# Two Helices on a Moorena Acyltransferase: Reading an Interface

Trp89 is the only tryptophan at this target site. It sits in a loop, broad and greasy, with Arg23, His25, Cys41 and Ala43 from other loops nearby. Further along lies a strand patch, Val123 to Gly125 with Leu132 and Lys133, beside the loop residue Val107. Arg5, Arg23, Arg27 and Arg135 add positive charge.

The target is an acyltransferase from unclassified Moorena; such enzymes transfer acyl groups between molecules. The binder is an 88-residue miniprotein that meets it with two helices. Every effect described here comes from comparing how a structure prediction model rates the interfaces, so structures and outcomes alike are computed, not measured.

Each round changes the reference, meaning the best design so far. A mutation that improves the prediction is kept; otherwise the reference stays as it is. Try answering each question before reading on.

Target sequence: MRCTRCHIQTHPGSSITIGNGTRIHTRSEVKGDVAIGNSVCCAANVFISSGRHMYDYVPELTINEQDQKYLEDHGKNYSNPIVISDNCWLGINVVVTEGITIGSGCVIGANTVATKNIPPYSVAGGVPAKVLKKRLP

Starting binder, the first reference: SHKFDYFEIMEFEFELEEEADELMEKFFSNKKNEEKADKLYEEFMEEFGELSQKFFEEYLENGGEADKEFIEKFYEIFRKFMEKLLSL

Co-folded model of the target and the binder:
């Protein structure tokens, strides 16, 4: 695994694993509960975060109050694990949000925001990401 | 034809990103003009990202092949960055 001028940050009770041969380029961020498989190529400025603000926990409260209340109720900040499976290519400026699995062998185009699971061997792009075609087979 | 497989060009694009990272690491170890170097890198990334998005869009339209000119365009952006960085 190689991570040059990138930011990898976990919280108490969370973990980040990064497989063999995986490369994470400069200015990329990996935060929270994230499992990245083998031979994954993350281009520059990729953002992968398992957390989010609690805007829908107690809607009557401010966002900061909801985050604090969630922490008090659960003993930890919200995190929904991310899995990036083996042999994926994430283009420049890709964003991966909480709780999704990107299947093996996916190609995620530059400037894509992935907000839902992506099946194996997919080519995906856009904001929000859509599966645009399948790779061979 | 002068068309290349999309993934061959993606590998070339990724190799240039690695070269840019290595140049920045060497530059920061010398600690010369760090703020200017960061700005040059940001400009490089903006240009590279724009070209990479056009390249992906061509892949979607052309079914797995892309124009060889993308190799030259990626390299030109990288070369301009390298020359500016080394002139600091």
């Amino acid at each position: 695994m190689r991570c040059t001028r990138c930011h990898i940050q976990t919280h108490p009770g969370s973990s980040i694993t990064i497989g063999n041969g995986t490369r994470i380029h400069t200015r990329s961020e990996v935060k929270g509960d994230v499992a990245i498989g083998n031979s994954v190529c993350c281009a520059a400025n990729v953002f992968i975060s398992s957390g989010r603000h609690m805007y829908d926990y107690v809607p009557e409260l401010t966002i900061n109050e909801q985050d604090q209340k969630y922490l008090e109720d659960h003993g930890k900040n919200y995190s929904n694990p991310i899995v990036i499976s083996d042999n994926c290519w994430l283009g420049i400026n890709v964003v991966v949000t909480e709780g999704i699995t990107i299947g093996s062998g996916c190609v995620i185009g530059a400037n894509t925001v992935a907000t839902k699971n992506i099946p194996p061997y997919s080519v995906a792009g856009g904001v929000p990401a859509k599966v645009l075609k399948k790779r061979l087979p | 034809s002068h068309k290349f497989d999309y993934f061959e060009i993606m590998e070339f694009e990724f190799e240039l990103e690695e070269e840019a990272d290595e140049l920045m690491e060497k530059f920061f170890s010398n600690k010369k003009n760090e703020e200017k170097a960061d700005k040059l890198y940001e400009e490089f990334m903006e240009e590279f990202g724009e070209l990479s998005q056009k390249f992906f869009e061509e892949y979607l339209e052309n079914g797995g092949e892309a124009d060889k000119e993308f190799i030259e365009k990626f390299y030109e952006i990288f070369r301009k960055f390298m020359e500016k960085l080394l002139s600091l």

## Round 1: Glu17Ser, Met24Tyr, Leu60Val

On helix 1, the binder's Glu17 hydrogen-bonds to His25 and to the backbone of Ala44, and also rests on Ile92. Met24 has no steady contact. On helix 2, Leu60 covers the target's Leu132. Is binding to the target enhanced by the Glu17Ser, Met24Tyr, Leu60Val variant?

Prediction: Yes, enhanced, and by a large margin. The triple mutant becomes the reference.

Ser17 now only leans on His25, Tyr24 grazes Arg27, and Val60 still covers Leu132. Elsewhere, Tyr6 reaches Val107, Glu13 meets Ile92, and the backbone of Tyr59 hydrogen-bonds to Lys133. These gains may help, but the round cannot say which mutation matters.

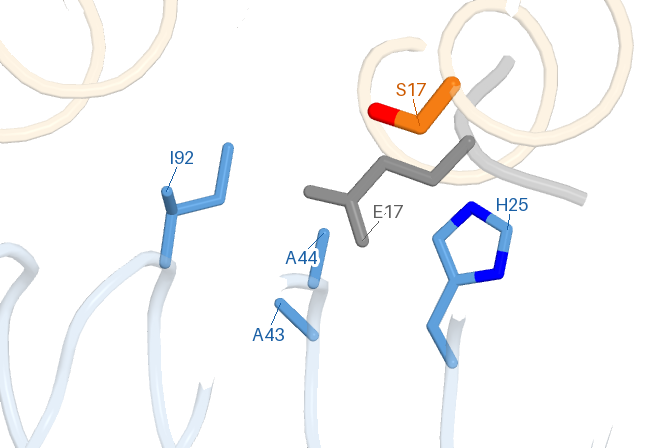
Close-up of Glu17Ser with the old side chain in gray, the new one in orange, and target residues His25, Ala43, Ala44 and Ile92 in blue. In every panel, a dashed line is a polar contact in that particular model; the text counts only contacts that most of the models share.

## Round 2: Phe56Ser

Phe56, on helix 2, lies against the target's strand patch, touching Gly109, Val123, Ala124, Gly125 and Leu132. Tell me if Phe56Ser compromises binding.

Prediction: Yes, binding is compromised, and badly. The reference keeps Phe56.

The model cannot place Ser56 with any confidence. Serine is small and polar, so it probably cannot replace the greasy surface that the phenyl ring offers this patch.

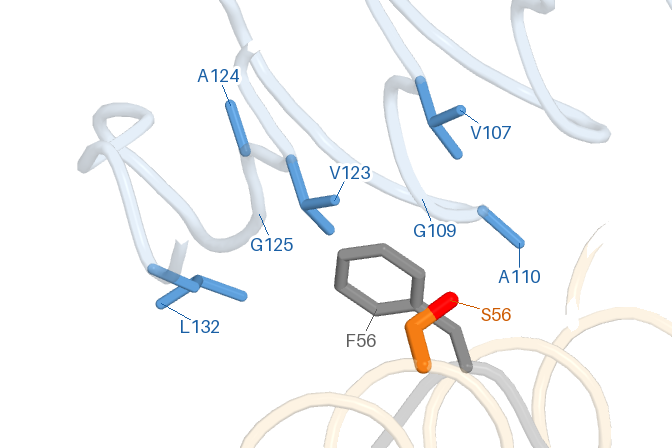
Close-up of Phe56Ser with target residues Val107, Gly109, Ala110, Val123, Ala124, Gly125 and Leu132.

## Round 3: Phe7Ile

Phe7, near the start of helix 1, packs against the target's Val107. True or false: the Phe7Ile variant binds the target less tightly than the reference does.

Prediction: True, it binds less tightly. Phe7 stays.

Ile7 only grazes Val107 and Arg135. Met10 picks up Val107 and Glu18 forms a salt bridge with Arg23, but Glu11 loses its own bridge to Arg23. Isoleucine is just as greasy but smaller and not aromatic, which may leave Val107 less well covered.

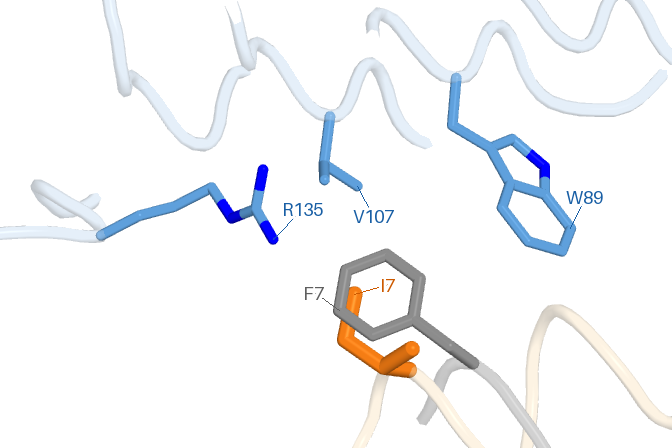
Close-up of Phe7Ile with target residues Trp89, Val107 and Arg135.

## Round 4: Phe48Val

Phe48, on helix 2, touches one target residue, Ile92. Does the Phe48Val variant still hold onto the target as well as before?

Prediction: Yes, and even better. Val48 joins the reference.

Val48 packs on the same Ile92, and no other contact changes. The contact list therefore doesn't explain the gain; perhaps the smaller side chain simply fits this spot with less crowding.

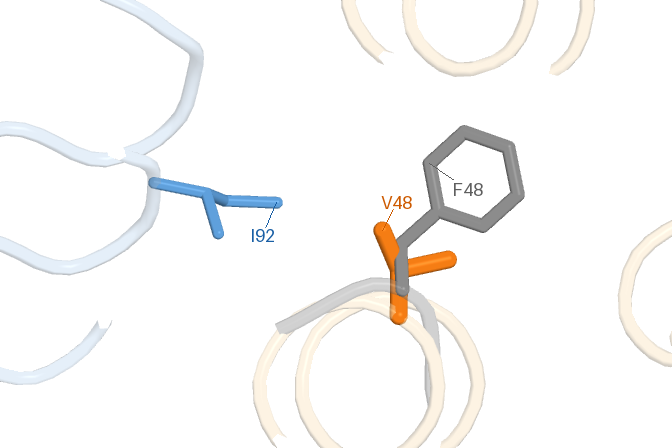
Close-up of Phe48Val with target residue Ile92.

## Round 5: Gly49Tyr

Gly49 has no side chain to offer, but its backbone hydrogen-bonds to the target's Asn111. When comparing with the reference, could you kindly tell me if the Gly49Tyr version has improved binding to the target?

Prediction: No, binding has declined. Gly49 stays.

Tyr49 keeps the backbone bond, adds a hydrogen bond to Asn45, and packs on Ile92 and Asn93. Meanwhile Asp38 gives up its salt bridge with Arg27, though Asp21 gains one there. More local contact does not mean a better prediction; a large ring may be too bulky here.

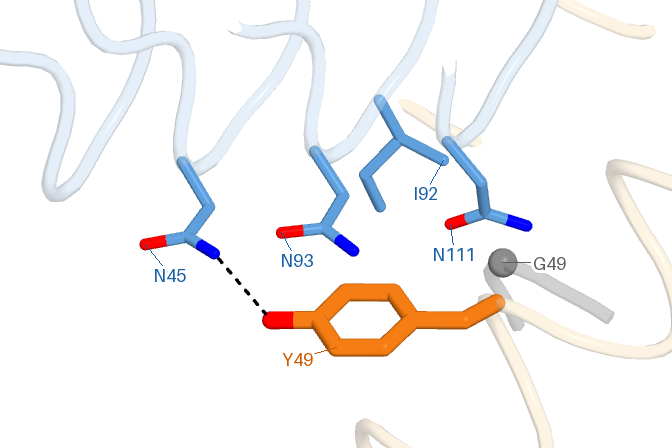
Close-up of Gly49Tyr with target residues Asn45, Ile92, Asn93 and Asn111.

## Round 6: Tyr59Gln

Tyr59, on helix 2, packs on Val123 and Lys133, and its backbone hydrogen-bonds to Lys133. Is Tyr59Gln something I'd regret ordering, binding-wise?

Prediction: Probably; binding gets worse. Tyr59 stays.

Gln59 makes no steady contact with the target. Tyr6 now reaches Val123, but the salt bridges from Glu11 to Arg23 and from Asp21 to Arg5 disappear. Glutamine is polar and lacks a ring, so it is likely a poor partner for Val123.

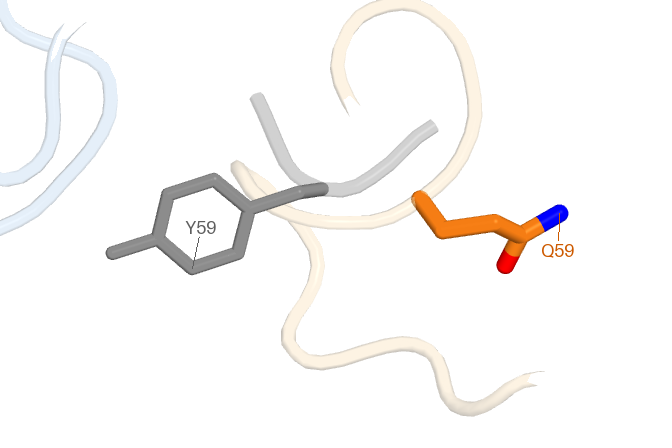
Close-up of Tyr59Gln, with the old binder laid onto the new pose; no target residue is close enough to be drawn.

## Round 7: Phe14Met

Phe14, on helix 1, packs among the target's Arg23, His25, Cys41 and Ala43, and its backbone hydrogen-bonds to His25. Is binding to the target enhanced by the Phe14Met variant?

Prediction: Yes, enhanced. Met14 joins the reference.

Met14 stays on His25, Cys41 and Ala43 and adds Trp89, while leaving Arg23. Nearby, Glu18 gains a hydrogen bond to His25 and a backbone one to Arg5. One plausible reading is that the rigid phenyl ring is more bulk than this pocket wants.

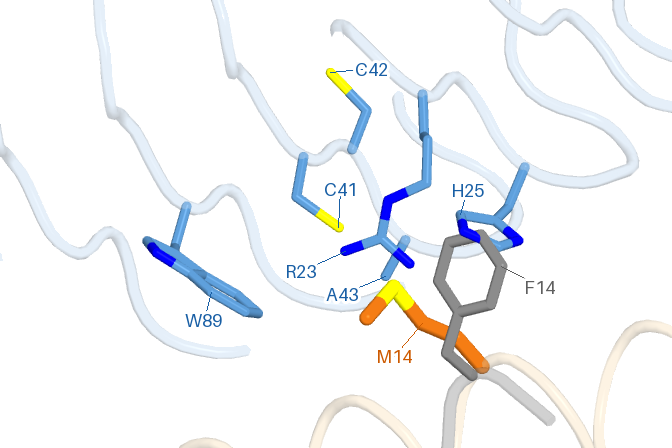
Close-up of Phe14Met with target residues Arg23, His25, Cys41, Cys42, Ala43 and Trp89.

## Round 8: Tyr59Phe

Position 59 returns, with Tyr59 still on Val123 and Lys133 and its backbone still bonded to Lys133. This mutation removes only the hydroxyl group. Tell me if Tyr59Phe compromises binding.

Prediction: No, binding is intact, about equal to before. With no gain, the reference keeps Tyr59.

Phe59 holds Val123 and the backbone bond to Lys133, losing only the packing on Lys133. The aromatic ring, rather than the hydroxyl, seems to be what counts.

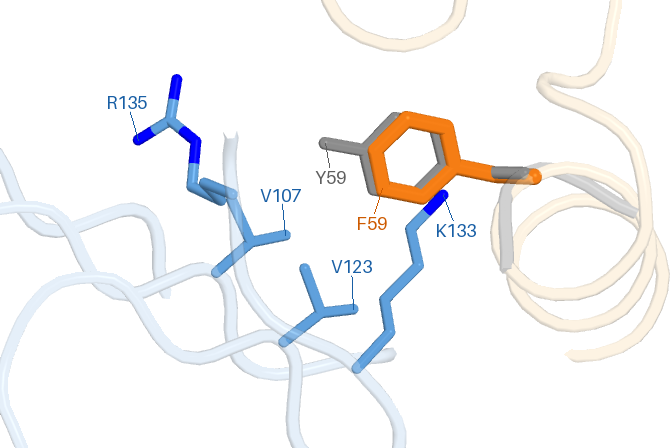
Close-up of Tyr59Phe with target residues Val107, Val123, Lys133 and Arg135.

## Round 9: Met14Ser, Ser17Ala, Glu18Gln

Three helix 1 residues change together. Met14 packs on His25, Cys41, Ala43 and Trp89. Ser17 grazes Thr26, Ala44 and Ile92. Glu18 packs on Thr4, His25 and Thr26, hydrogen-bonds to His25, and bonds to Arg5 through its backbone. True or false: the Met14Ser, Ser17Ala, Glu18Gln variant binds the target less tightly than the reference does.

Prediction: True, it binds less tightly. None of the three is kept.

Ser14 keeps only His25, Ala17 still grazes Thr26 and Ala44, and Gln18 is left with one hydrogen bond, to Thr4. Asp38 also loses its salt bridge with Arg27. The thinner contacts may contribute, but the trio alone cannot assign blame.

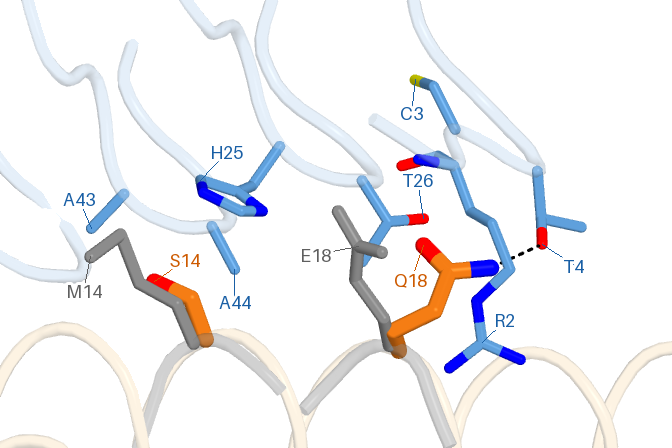
Close-up of Glu18Gln and Met14Ser with target residues Arg2, Cys3, Thr4, His25, Thr26, Ala43 and Ala44.

## Round 10: Glu22Asp

Glu22, on helix 1, only grazes the target's Arg5. Does the Glu22Asp variant still hold onto the target as well as before?

Prediction: Yes, just as well, but no better. Glu22 stays.

Asp22 forms a salt bridge with Arg5, as opposite charges readily do. The prediction hardly moves, so this extra bridge seems to add little.

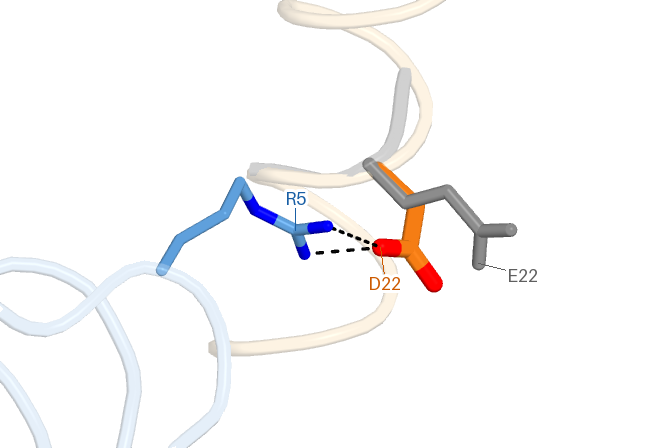
Close-up of Glu22Asp with target residue Arg5.

## Round 11: Val60Leu

Val60, on helix 2, packs on the target's Leu132. This mutation restores the starting residue. When comparing with the reference, could you kindly tell me if the Val60Leu version has improved binding to the target?

Prediction: No, binding has declined sharply. Val60 stays.

Leu60 touches more, namely Val123, Leu132 and Lys133, yet Tyr59 loses its backbone bond to Lys133. The larger side chain may crowd its neighbor. The result also suggests that Leu60Val matters to the gain in round 1, though its partners there remain untested alone.

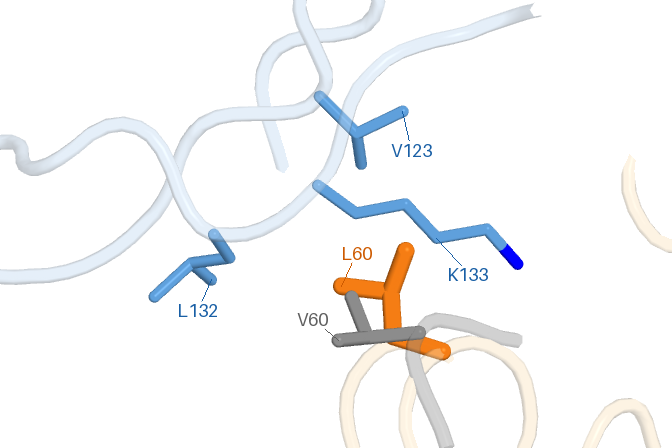
Close-up of Val60Leu with target residues Val123, Leu132 and Lys133.

## Round 12: Met14Ser

One member of round 9's trio now stands alone. Met14 packs on His25, Cys41, Ala43 and Trp89. Is Met14Ser something I'd regret ordering, binding-wise?

Prediction: Not really; binding is unchanged, or nearly so. The reference keeps Met14.

Ser14 touches only His25, so most of methionine's contacts appear dispensable. Round 9's loss therefore seems to need Ser17Ala, Glu18Gln or the combination.

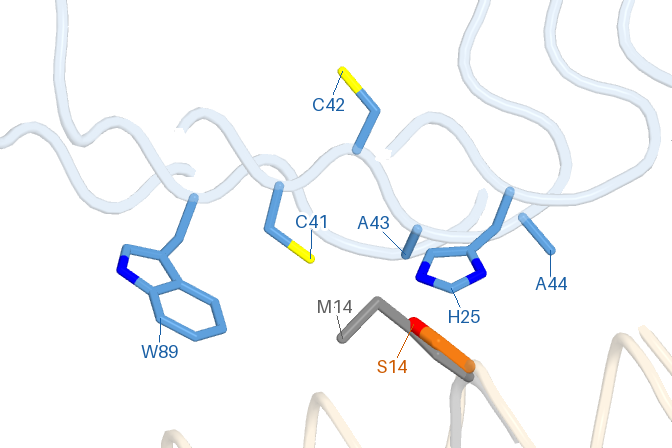
Close-up of Met14Ser with target residues His25, Cys41, Cys42, Ala43, Ala44 and Trp89.

## Round 13: Tyr6Gln

Tyr6, at the start of helix 1, packs on the target's Val107. Is binding to the target enhanced by the Tyr6Gln variant?

Prediction: No, diminished, and by a large margin. Tyr6 stays.

Gln6 merely grazes Val123. Phe7 gains Arg135, but Asp21 loses its salt bridge with Arg27 and Glu18 its backbone bond to Arg5. A polar side chain without a ring is probably a weak match for greasy Val107.

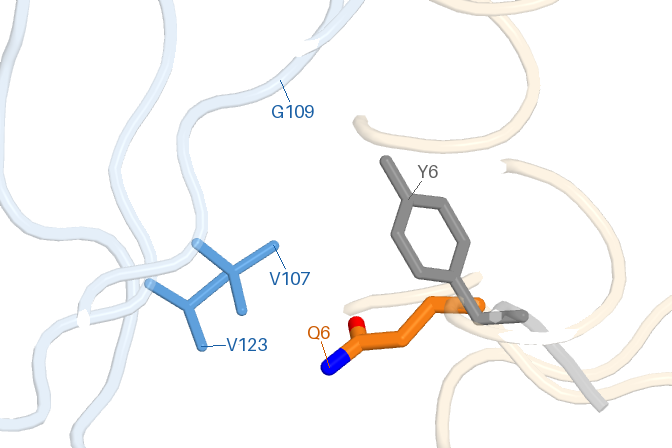
Close-up of Tyr6Gln with target residues Val107, Gly109 and Val123.

## Round 14: Glu22Pro

Back to Glu22, which only grazes Arg5. Tell me if Glu22Pro compromises binding.

Prediction: Yes, binding is compromised. Glu22 stays.

Pro22 makes no steady contact, Glu18 loses its backbone bond to Arg5, and Asp21 loses its salt bridge with Arg27. Since Glu22 contributes so little itself, the likelier cause is proline's well-known poor fit within a helix.

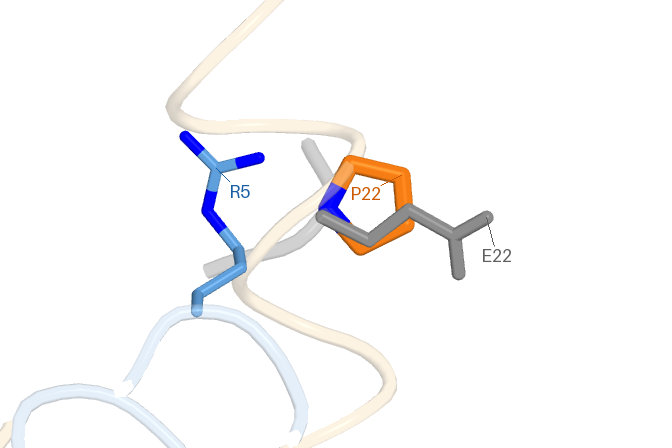
Close-up of Glu22Pro with target residue Arg5.

## Round 15: Met10Arg

Met10, on helix 1, packs on the target's Trp89. True or false: the Met10Arg variant binds the target less tightly than the reference does.

Prediction: True, it binds less tightly. Met10 stays.

Arg10 still packs on Trp89, so the contact itself survives. The cost may come from placing a positive charge where a neutral, greasy side chain sat.

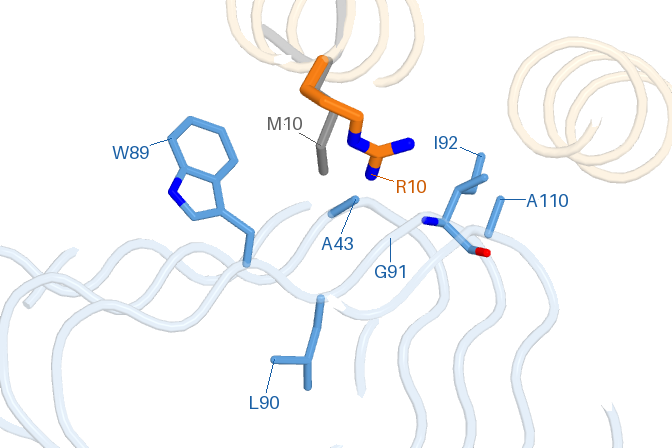
Close-up of Met10Arg with target residues Ala43, Trp89, Leu90, Gly91, Ile92 and Ala110.

## Round 16: Glu13Phe, Met45Thr, Tyr59Trp

Glu13, on helix 1, packs on Ile92. Met45, on helix 2, packs on Arg27 and Asn45, with a backbone bond to Asn93. Tyr59 covers Val123 and Lys133, with its backbone bond to Lys133. Does the Glu13Phe, Met45Thr, Tyr59Trp variant still hold onto the target as well as before?

Prediction: No, it holds on much less well. All three are dropped.

Phe13 has no steady contact, and Thr45 keeps only the backbone bond. Trp59 packs on Val107 and Val123 but loses Lys133, and Tyr6 leaves Val107. The lost contacts fit the decline, but the mutations cannot be separated.

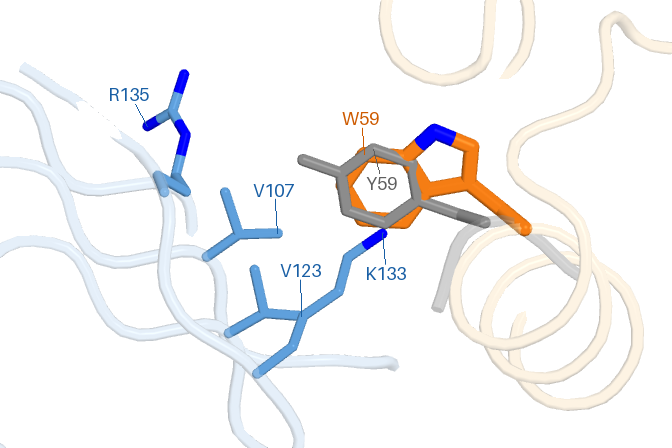
Close-up of Tyr59Trp with target residues Val107, Val123, Lys133 and Arg135.

## Round 17: Glu22Gly

Glu22, still grazing Arg5, now loses its whole side chain. When comparing with the reference, could you kindly tell me if the Glu22Gly version has improved binding to the target?

Prediction: No, binding is roughly on a par. Glu22 stays.

Gly22 grazes Arg5 much as before. A negative charge at this position therefore looks optional.

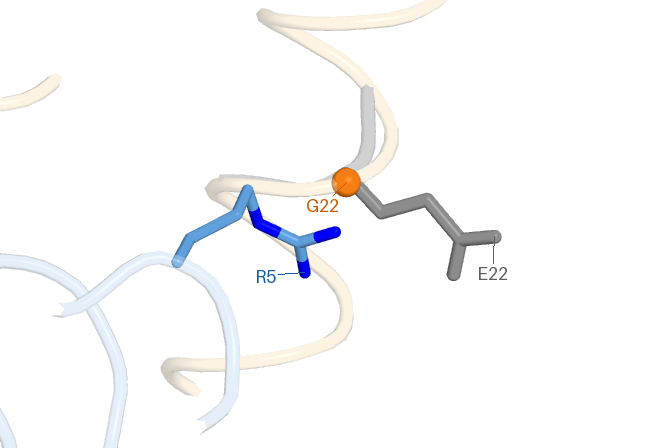
Close-up of Glu22Gly with target residue Arg5.

## Round 18: Glu11Asp

Glu11, on helix 1, forms a salt bridge with the target's Arg23 and packs on Trp89. Is Glu11Asp something I'd regret ordering, binding-wise?

Prediction: Not really; binding is about the same. Glu11 stays.

Asp11 makes both contacts too. It carries the same negative charge on a shorter side chain, which probably explains the tie.

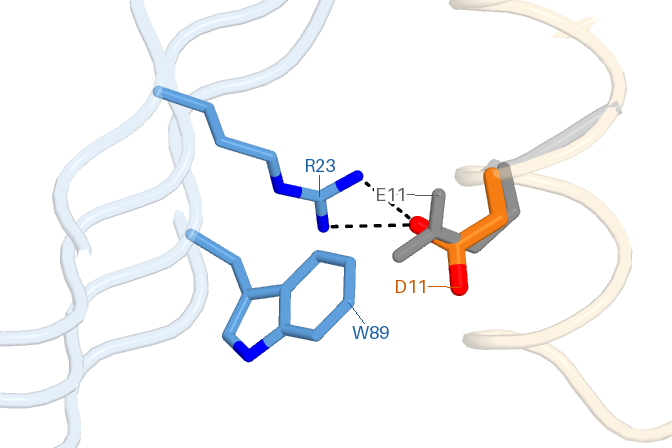
Close-up of Glu11Asp with target residues Arg23 and Trp89.

## Round 19: Phe7Lys, Ser52Thr, Tyr59Asn

Phe7 packs on Trp89 and Val107. Ser52, on helix 2, grazes Ile92 and Ala110. Tyr59 covers Val123 and Lys133, with its backbone bond to Lys133. Is binding to the target enhanced by the Phe7Lys, Ser52Thr, Tyr59Asn variant?

Prediction: No, diminished, and by a large margin. None is kept.

Lys7 only grazes Trp89, and Asn59 has no steady contact, while Thr52 packs on Ala110. Glu11 also loses its salt bridge with Arg23. Losing two aromatic rings may well hurt, but the shares remain unknown.

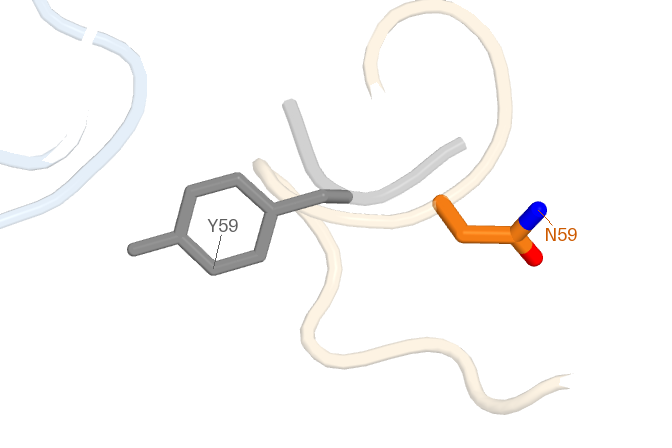
Close-up of Tyr59Asn, with the old binder laid onto the new pose; no target residue is close enough to be drawn.

## The design that remains

The best design is the reference set in round 7. It carries Phe14Met, Glu17Ser, Met24Tyr, Phe48Val and Leu60Val, and its predicted binding is far better than the starting binder's.

Final binder: SHKFDYFEIMEFEMELSEEADELYEKFFSNKKNEEKADKLYEEFMEEVGELSQKFFEEYVENGGEADKEFIEKFYEIFRKFMEKLLSL

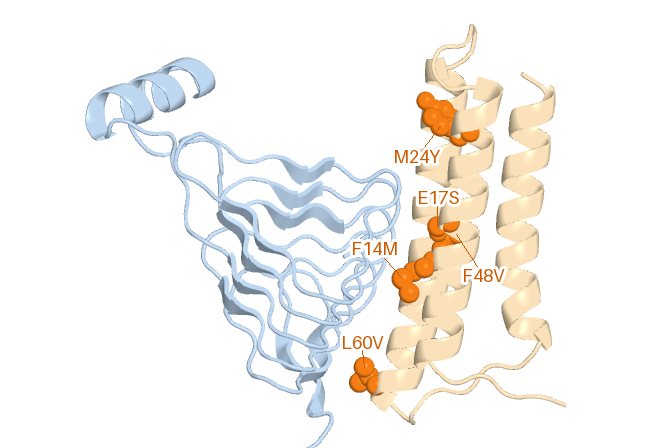
The whole final complex, with the target in pale blue, the binder in pale orange, and the side chains that differ from the start as orange spheres.

## What this target wants from a binder

The predictions favor aromatic side chains around Val107 and the strand patch. Tyr6, Phe7 and Phe56 each lose out when replaced singly by the smaller or more polar residues tried. At position 59, tyrosine and phenylalanine do equally well and glutamine does worse; tryptophan and asparagine appear only in losing sets, so their own effects stay open.

Size matters as much as greasiness. The predictions favor valine over phenylalanine at 48, valine over leucine at 60, and glycine over tyrosine at 49, even where the larger residue touches more. At 14, methionine beats phenylalanine, but serine matches it, so filling that spot is not essential.

Next to Trp89, the predictions favor neutral Met10 over arginine, and an acid at 11, of either length, to pair with Arg23. Asp21 and Asp38 also form salt bridges with target arginines, but neither is ever mutated. Position 22 tolerates glutamate, aspartate or glycine, but not proline. Positions 17 and 18 remain unresolved, because their mutations are never tested alone.

In short, the predictions favor rings over the greasy patch, compact side chains where helix 2 sits close, and acids facing the arginines. They advise against polar swaps at the aromatic positions, added bulk at 49 and 60, and proline within helix 1.